# Side-chain changes in an antibody Fv against a DUF559 protein

The target, a DUF559 domain-containing protein from unclassified Planctomycetota: MIKLLEQYLGSINESIYNKKRPRAEGTELITSVIQTFAKENQFGFEREVFLGLTRKTNDYKGLIDIIIIKPDGTRYAIEIDSSNKKWSLEKLIHAHNIGYVPVWIRWHTKIKIEIPKHINLINLIKGK

The starting Fv: VH: QVQLVQSGAEVKKPGSSVKVSCKASGGNFNRLLISWVRQAPGQGLEWMGGILPKSGSANYAQKFQGRVTITADESSAYMELSSLRSEDTAVYYCATIDLRSPFNYFDYWGQGTLVTVSS VL: DIQMTQSPSTLSASVGDRVTITCRASQNINKVLAWYQQKPGKAPNLLIYKASTLHTGVPSRFSGSGSGTEFTLTISSLQPDDLATYYCQQTKGPYTFGQGTKVEVK

The predicted pose of the binder on its target:
Amino acid sequence: MIKLLEQYLGSINESIYNKKRPRAEGTELITSVIQTFAKENQFGFEREVFLGLTRKTNDYKGLIDIIIIKPDGTRYAIEIDSSNKKWSLEKLIHAHNIGYVPVWIRWHTKIKIEIPKHINLINLIKGK
Amino acid sequence: QVQLVQSGAEVKKPGSSVKVSCKASGGNFNRLLISWVRQAPGQGLEWMGGILPKSGSANYAQKFQGRVTITADESSAYMELSSLRSEDTAVYYCATIDLRSPFNYFDYWGQGTLVTVSS
Amino acid sequence: DIQMTQSPSTLSASVGDRVTITCRASQNINKVLAWYQQKPGKAPNLLIYKASTLHTGVPSRFSGSGSGTEFTLTISSLQPDDLATYYCQQTKGPYTFGQGTKVEVK
Repeated sequence: MIKLLEQYLGSINESIYNKKRPRAEGTELITSVIQTFAKENQFGFEREVFLGLTRKTNDYKGLIDIIIIKPDGTRYAIEIDSSNKKWSLEKLIHAHNIGYVPVWIRWHTKIKIEIPKHINLINLIKGK
Repeated sequence: QVQLVQSGAEVKKPGSSVKVSCKASGGNFNRLLISWVRQAPGQGLEWMGGILPKSGSANYAQKFQGRVTITADESSAYMELSSLRSEDTAVYYCATIDLRSPFNYFDYWGQGTLVTVSS
Repeated sequence: DIQMTQSPSTLSASVGDRVTITCRASQNINKVLAWYQQKPGKAPNLLIYKASTLHTGVPSRFSGSGSGTEFTLTISSLQPDDLATYYCQQTKGPYTFGQGTKVEVK
């Protein structure tokens, strides 16, 4: 699954770095490619899913950007970030602990924080 | 509250096929993962495969790959097992996972369908 | 695939006894484990999911514990209604079940 998803995302790598496009549109383009990937492979696809983690500093519900579900019961938790968000990694660690395959999709800025073991990285950062 | 009602018992000859149905009611069928689990007499439970009815996507346990086909329509799932042998004699269950739950567990089971394969 | 091994295969106990059933996974499954009870001629019933969370309507004498590769199901005071075969299941996927533990009355 992860390697095939990475191939899908490779096809749009230049498009997310179009300087005439707002950065928020780059994240939505990545999301739409993942939705197309799920549709074409007939996987389950859900957005903004609460897996039970509440942020201690503000009691915000931790929403996972995308969940992909296979018929064999395998579930993937995907976070898409343009920056080094430790909170996204905390959500992915939690997802891993409850049985999800954690996936971090990074684009735009360099990775400057430690990536926990078991988190699968898809690196779309240009020139890296 | 999901209820699962399966088709009746069947007696089959070796080399033939069987198709078992599982009708779901009382819930949102497109929010389920439907699995098929079998149990030979005096034996344990064995997962055969599952389907996401919303997409029609199915996955099979490696042991059954090539012999099993799982399909769904608006409210029912179907499991077809081909090239039957005597060791395929078992009770076949459908069971569900509600995808609104973030956790996988089979909380609803059909009543089971006995398939007997004999010459 | 992840193999699940239960022990014992058969267990004899008296009403009121504390009963413990063990399940081992061939690799780390964190807490992604369910327990089922099955009576003869009936479909399995969910008892516990997420290793330790009781399913709705399950008597409080049932409890589950464990993480990683070793898990237990405990019945604190065995009742006649608890005479059944018990199965563990890893739910990380693709799903696999333990071989079962039959609980009998002495």

Heavy- and light-chain residues carry the prefixes H: and L:, target residues carry none, and numbering is sequential along each chain. Every structure and effect here was predicted, and nothing was measured.

The site centred on the target's P71–D72 turn and its flanking strands. CDR-H2 lay against P71 and Q42, CDR-L3 against D72 and G73, and CDR-H3 along I69 and R75, while CDR-L1 met the helix end at H96–I98.

## 1. H:S101N

H:S101, in CDR-H3, hydrogen-bonded to R75 through its backbone. Once H:S101N was in the sequence, predicted affinity was far higher, and this variant became the parent sequence. Asparagine kept that bond. Elsewhere, H:S55 and H:N59 gained hydrogen bonds to Q42 and D72 respectively, though H:N104 lost its bond to R75. The benefit may therefore have been indirect, through how the loops settled.

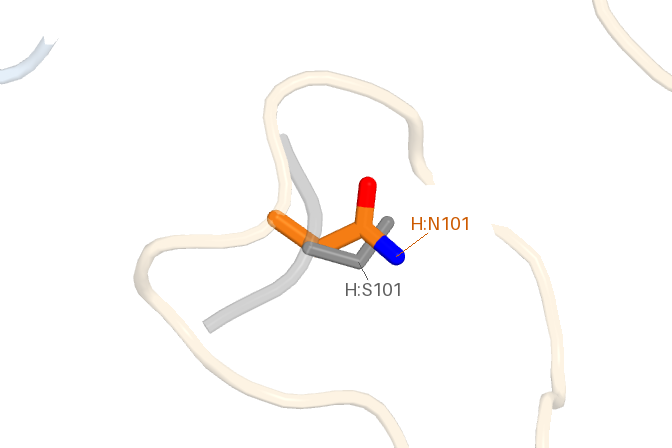
H:S101N, with the old side chain gray and the new orange; target residues, blue in close-ups, are too distant to appear here. The close-ups each come from a single predicted structure, whose polar contacts are dashed; a bond that most other predictions lack is treated as absent in the text.

## 2. H:S57Y

H:S57, in CDR-H2, rested against Q42 and hydrogen-bonded to its backbone. Where H:S57Y was made, computed affinity fell. Tyrosine contacted Q42, F43 and P71 but gave up the hydrogen bond, and H:S55 and H:N59 also lost bonds. Broader contact apparently could not replace a short, well-placed hydroxyl.

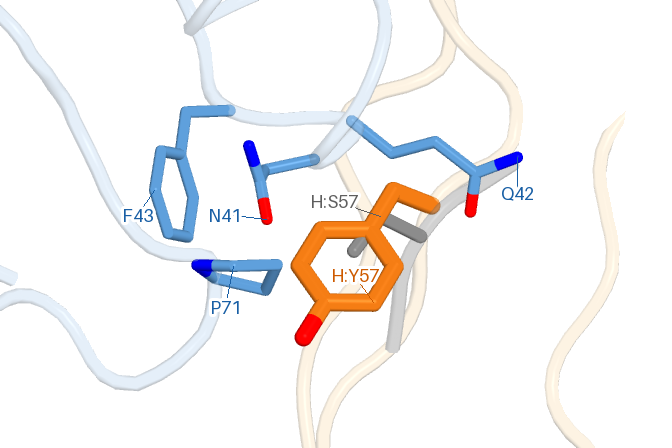
H:S57Y beside target residues N41, Q42, F43 and P71.

## 3. L:Y95K

L:Y95, in CDR-L3, lay across D72 and G73. After L:Y95K, the Fv was predicted to bind far more loosely. Lysine only grazed them, despite a charge complementary to D72. Glycine leaves the backbone exposed, which probably suits a flat ring better than a flexible chain.

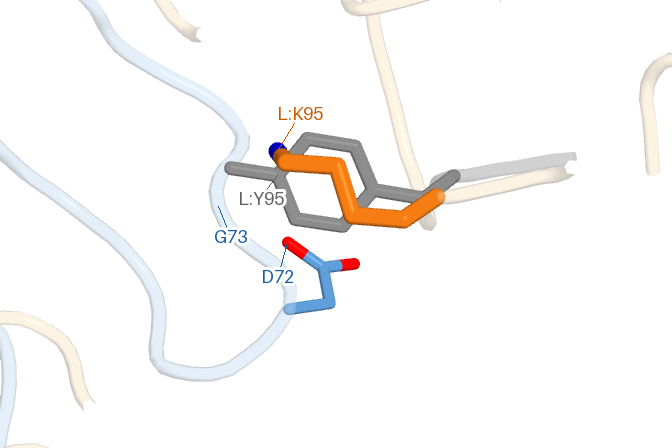
L:Y95K with target residues D72 and G73.

## 4. L:V32A

L:V32, in CDR-L1, contacted G99 in the parent sequence. Incorporating L:V32A boosted modelled affinity, and the change was carried forward. Alanine itself made little contact, but L:N30 now packed against N97, and L:K31 formed a main-chain hydrogen bond with it. Less bulk seemingly let the loop approach the helix end.

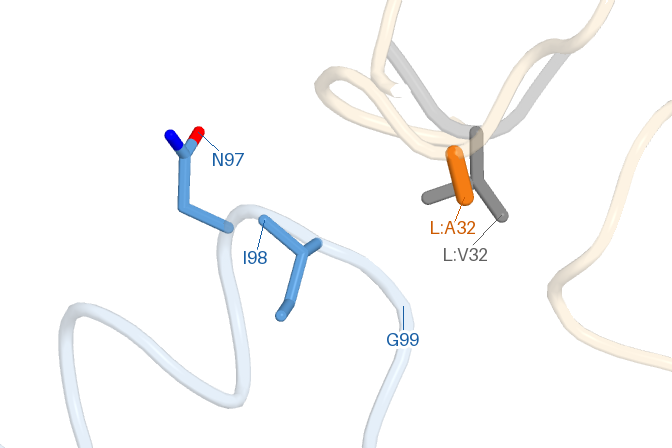
L:V32A near target residues N97, I98 and G99.

## 5. L:P94G

L:P94, in CDR-L3, sat against D72. With L:P94G in place, expected affinity was much lower. Glycine made a main-chain hydrogen bond to D72, but the packing from this position and from H:W47 disappeared. Losing the side chain probably left the target's turn less supported.

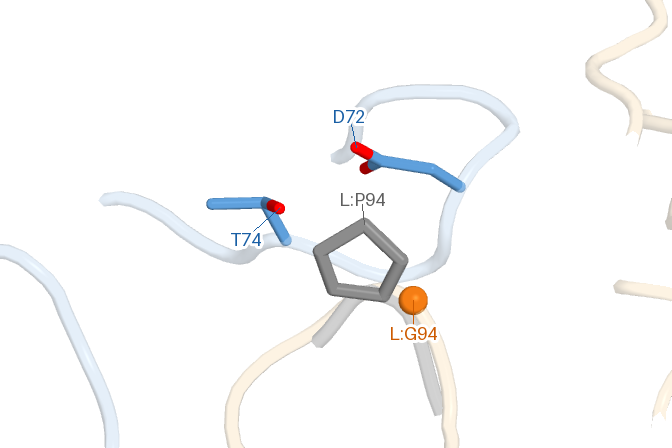
L:P94G beside target residues D72 and T74.

## 6. L:K92T

L:K92, also in CDR-L3, leaned on G99. Where L:K92T was made, predicted affinity was about the same, and the parent sequence stood. Threonine kept the contact, suggesting that neither lysine's charge nor its length was needed.

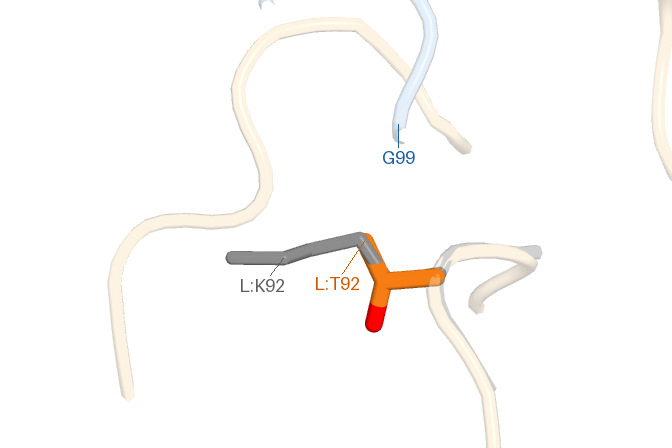
L:K92T next to target residue G99.

## 7. H:N59K

H:N59, in CDR-H2, touched P71 and D72 and hydrogen-bonded to the D72 backbone. After H:N59K, the Fv was expected to bind much as before, and asparagine stayed. Lysine kept the packing without the bond, while H:N104 regained its bond to R75. The lost bond was evidently either dispensable or compensated.

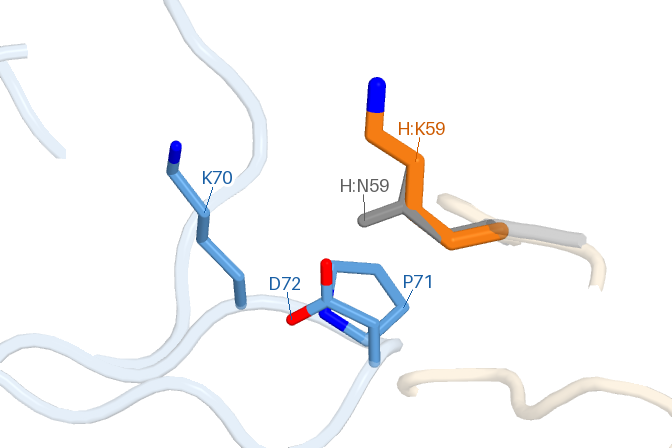
H:N59K with target residues K70, P71 and D72.

## 8. L:K92H

L:K92 still rested on G99. Incorporating L:K92H sharply reduced computed affinity. Histidine contacted G99 too, and H:N59 lost its bond to D72, a loss tolerated in the previous variant. A rigid ring may fit less well than lysine or threonine, but the contacts did not explain so large a drop.

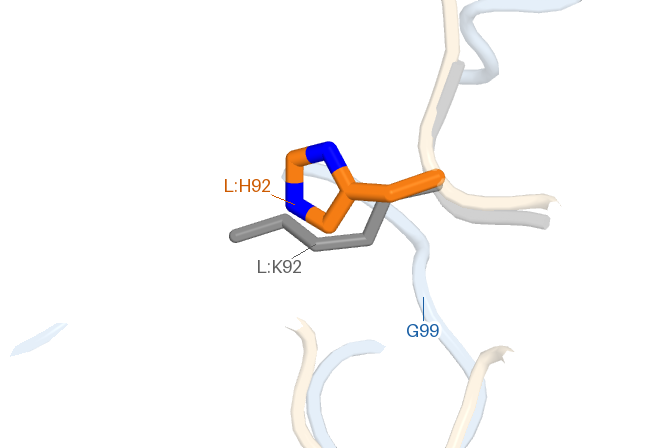
L:K92H next to target residue G99.

## 9. L:P94R

Here arginine replaced the proline lying against D72. Once L:P94R was in the sequence, predicted affinity was essentially unchanged, and proline was retained. Arginine made the same main-chain bond as glycine but also preserved the packing on D72. That contact, perhaps helped by opposite charges, may have offset hydrogen bonds lost by H:S57, H:N59 and H:R100.

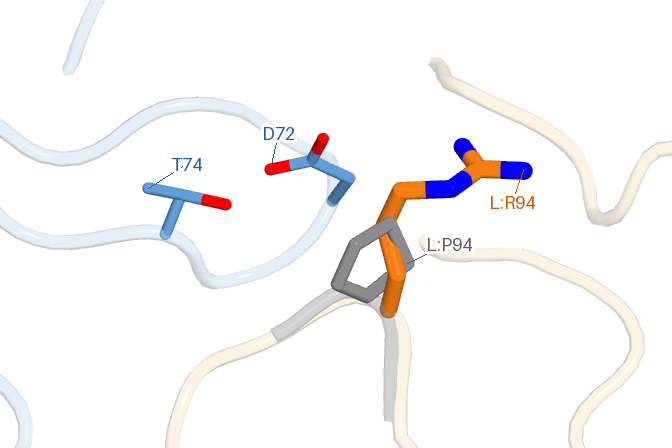
L:P94R beside target residues D72 and T74.

## 10. L:I29L

L:I29, in CDR-L1, only brushed N97. Where L:I29L was made, modelled affinity held roughly level, and the change was not kept. Leucine was equally peripheral, consistent with a conservative swap at the edge of the interface.

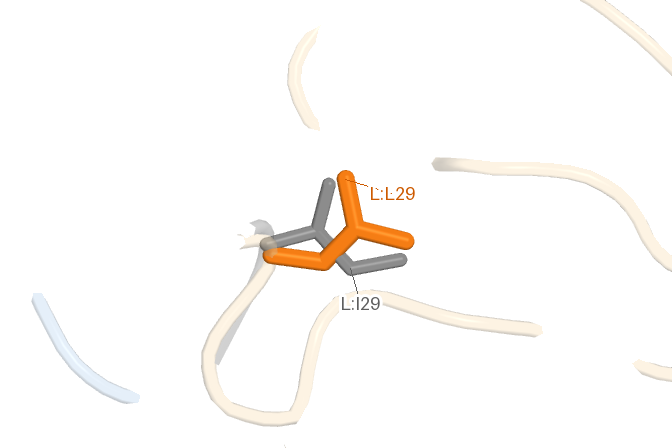
L:I29L, with no target residue near enough to be drawn.

## 11. H:L52F

H:L52, in CDR-H2, packed against F43 and P71. After H:L52F, the Fv was predicted to bind more loosely. Phenylalanine additionally reached G44, I69 and K70, but H:S55 lost its hydrogen bonds to Q42, and H:N59 its bond to D72. The ring probably pushed the loop away from its polar partners.

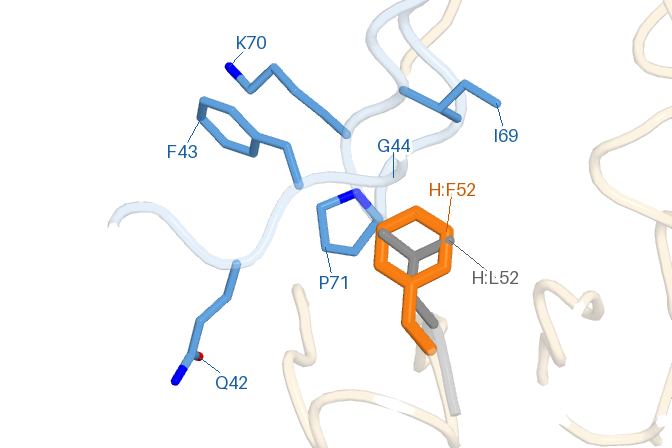
H:L52F among target residues Q42, F43, G44, I69, K70 and P71.

## 12. H:G50V

H:G50, at the base of CDR-H2, made only glancing contact with P71. Incorporating H:G50V greatly reduced predicted affinity. The complex could not be modelled reliably, so its contacts are unknown. There may be no room here for a branched side chain.

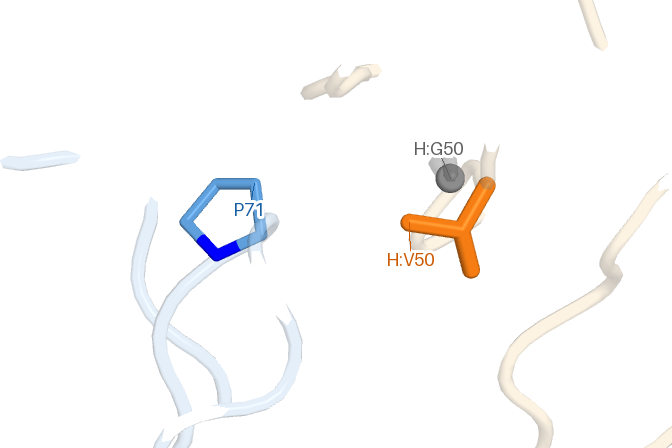
H:G50V near target residue P71.

## 13. H:S57D

H:S57 still held the backbone of Q42 through a hydrogen bond. With H:S57D in the sequence, computed affinity was far lower. Aspartate touched Q42 and P71 but, like tyrosine, lost that bond, along with bonds from H:S55 and H:N59. A carboxylate cannot donate a hydrogen bond as serine does, and partly burying its charge may have added a penalty.

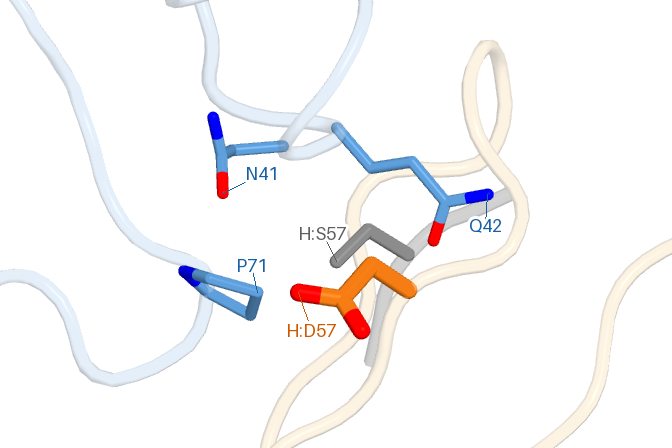
H:S57D beside target residues N41, Q42 and P71.

## 14. L:P94D

This variant put aspartate in place of the proline contacting D72. Where L:P94D was made, predicted affinity dropped steeply, and no trustworthy binding geometry emerged. Repulsion from D72 is a plausible cause. Together with glycine and arginine, this suggested a need for a side chain that packs against D72 without sharing its charge.

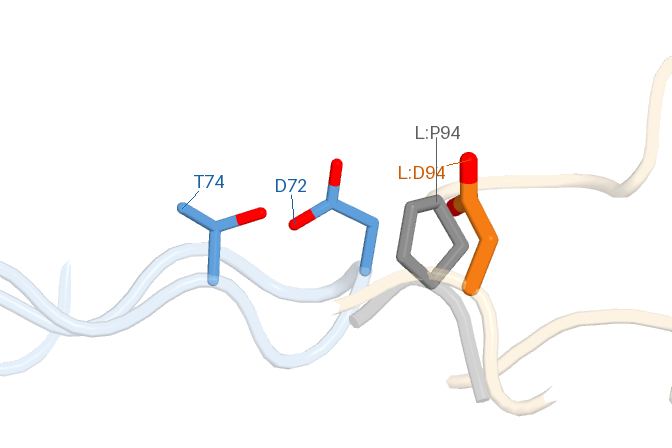
L:P94D with target residues D72 and T74.

## 15. H:I97T

H:I97, at the start of CDR-H3, scarcely reached R75. After H:I97T, the Fv was expected to bind more tightly, and this variant became the parent sequence. Threonine made just as little contact, but the H:L99 backbone and H:N104 gained hydrogen bonds to R75, and H:R100 settled against V49. The smaller, more polar residue probably helped by adjusting the loop's shape.

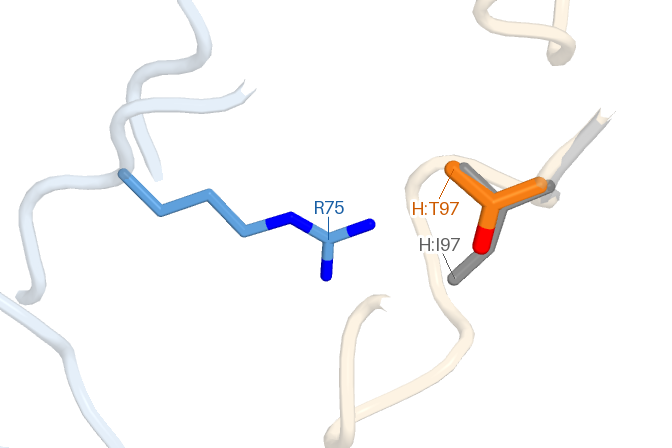
H:I97T near target residue R75.

## 16. H:N101Y

H:N101 bonded to R75 through its backbone. Incorporating H:N101Y cut modelled affinity severely. Tyrosine only skimmed R75, and that bond vanished, as did the H:L99 bond to R75 and the contacts of H:R100 with V49 and H:R31 with E46. Since serine and asparagine both allowed the backbone bond, the bulky ring likely distorted CDR-H3.

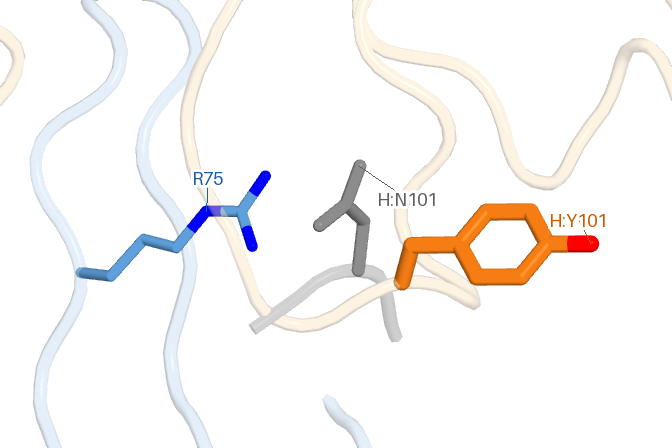
H:N101Y near target residue R75.

## The resulting design

The best design was H:I97T/H:S101N/L:V32A, which had a confidently modelled interface and was predicted to bind far better than the starting Fv.

Its sequence: VH: QVQLVQSGAEVKKPGSSVKVSCKASGGNFNRLLISWVRQAPGQGLEWMGGILPKSGSANYAQKFQGRVTITADESSAYMELSSLRSEDTAVYYCATTDLRNPFNYFDYWGQGTLVTVSS VL: DIQMTQSPSTLSASVGDRVTITCRASQNINKALAWYQQKPGKAPNLLIYKASTLHTGVPSRFSGSGSGTEFTLTISSLQPDDLATYYCQQTKGPYTFGQGTKVEVK

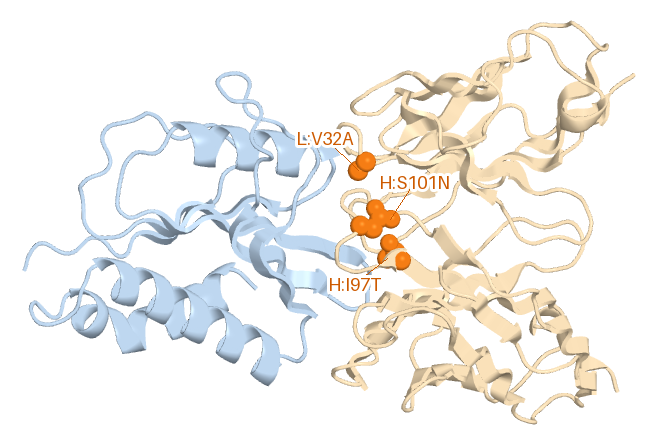
The whole final complex, with the target pale blue, the Fv pale orange and the side chains of H:I97T/H:S101N/L:V32A as orange spheres.

## What this target wants from a binder

The predictions favored a close fit around the P71–D72 turn: an aromatic ring at L:Y95, proline or arginine at L:P94, leucine rather than phenylalanine at H:L52, and glycine at H:G50. Beside the turn, the Q42 backbone was best served by the small hydroxyl of H:S57.

Predicted gains came at positions with little direct side-chain contact, apparently by helping other residues engage. Threonine at H:97 and asparagine at H:101 suited a CDR-H3 that held R75 largely through its backbone, with H:R100 forming a salt bridge to E46. Alanine at L:32 suited the approach to N97.

The models tolerated L:I29L, L:K92T and H:N59K. They disfavored new rings at H:52, H:57, H:101 and L:92, aspartate at H:57 or L:94, and loss of packing against D72. In CDR-H2, they preferred keeping the hydrogen bonds to Q42 over touching more of the target.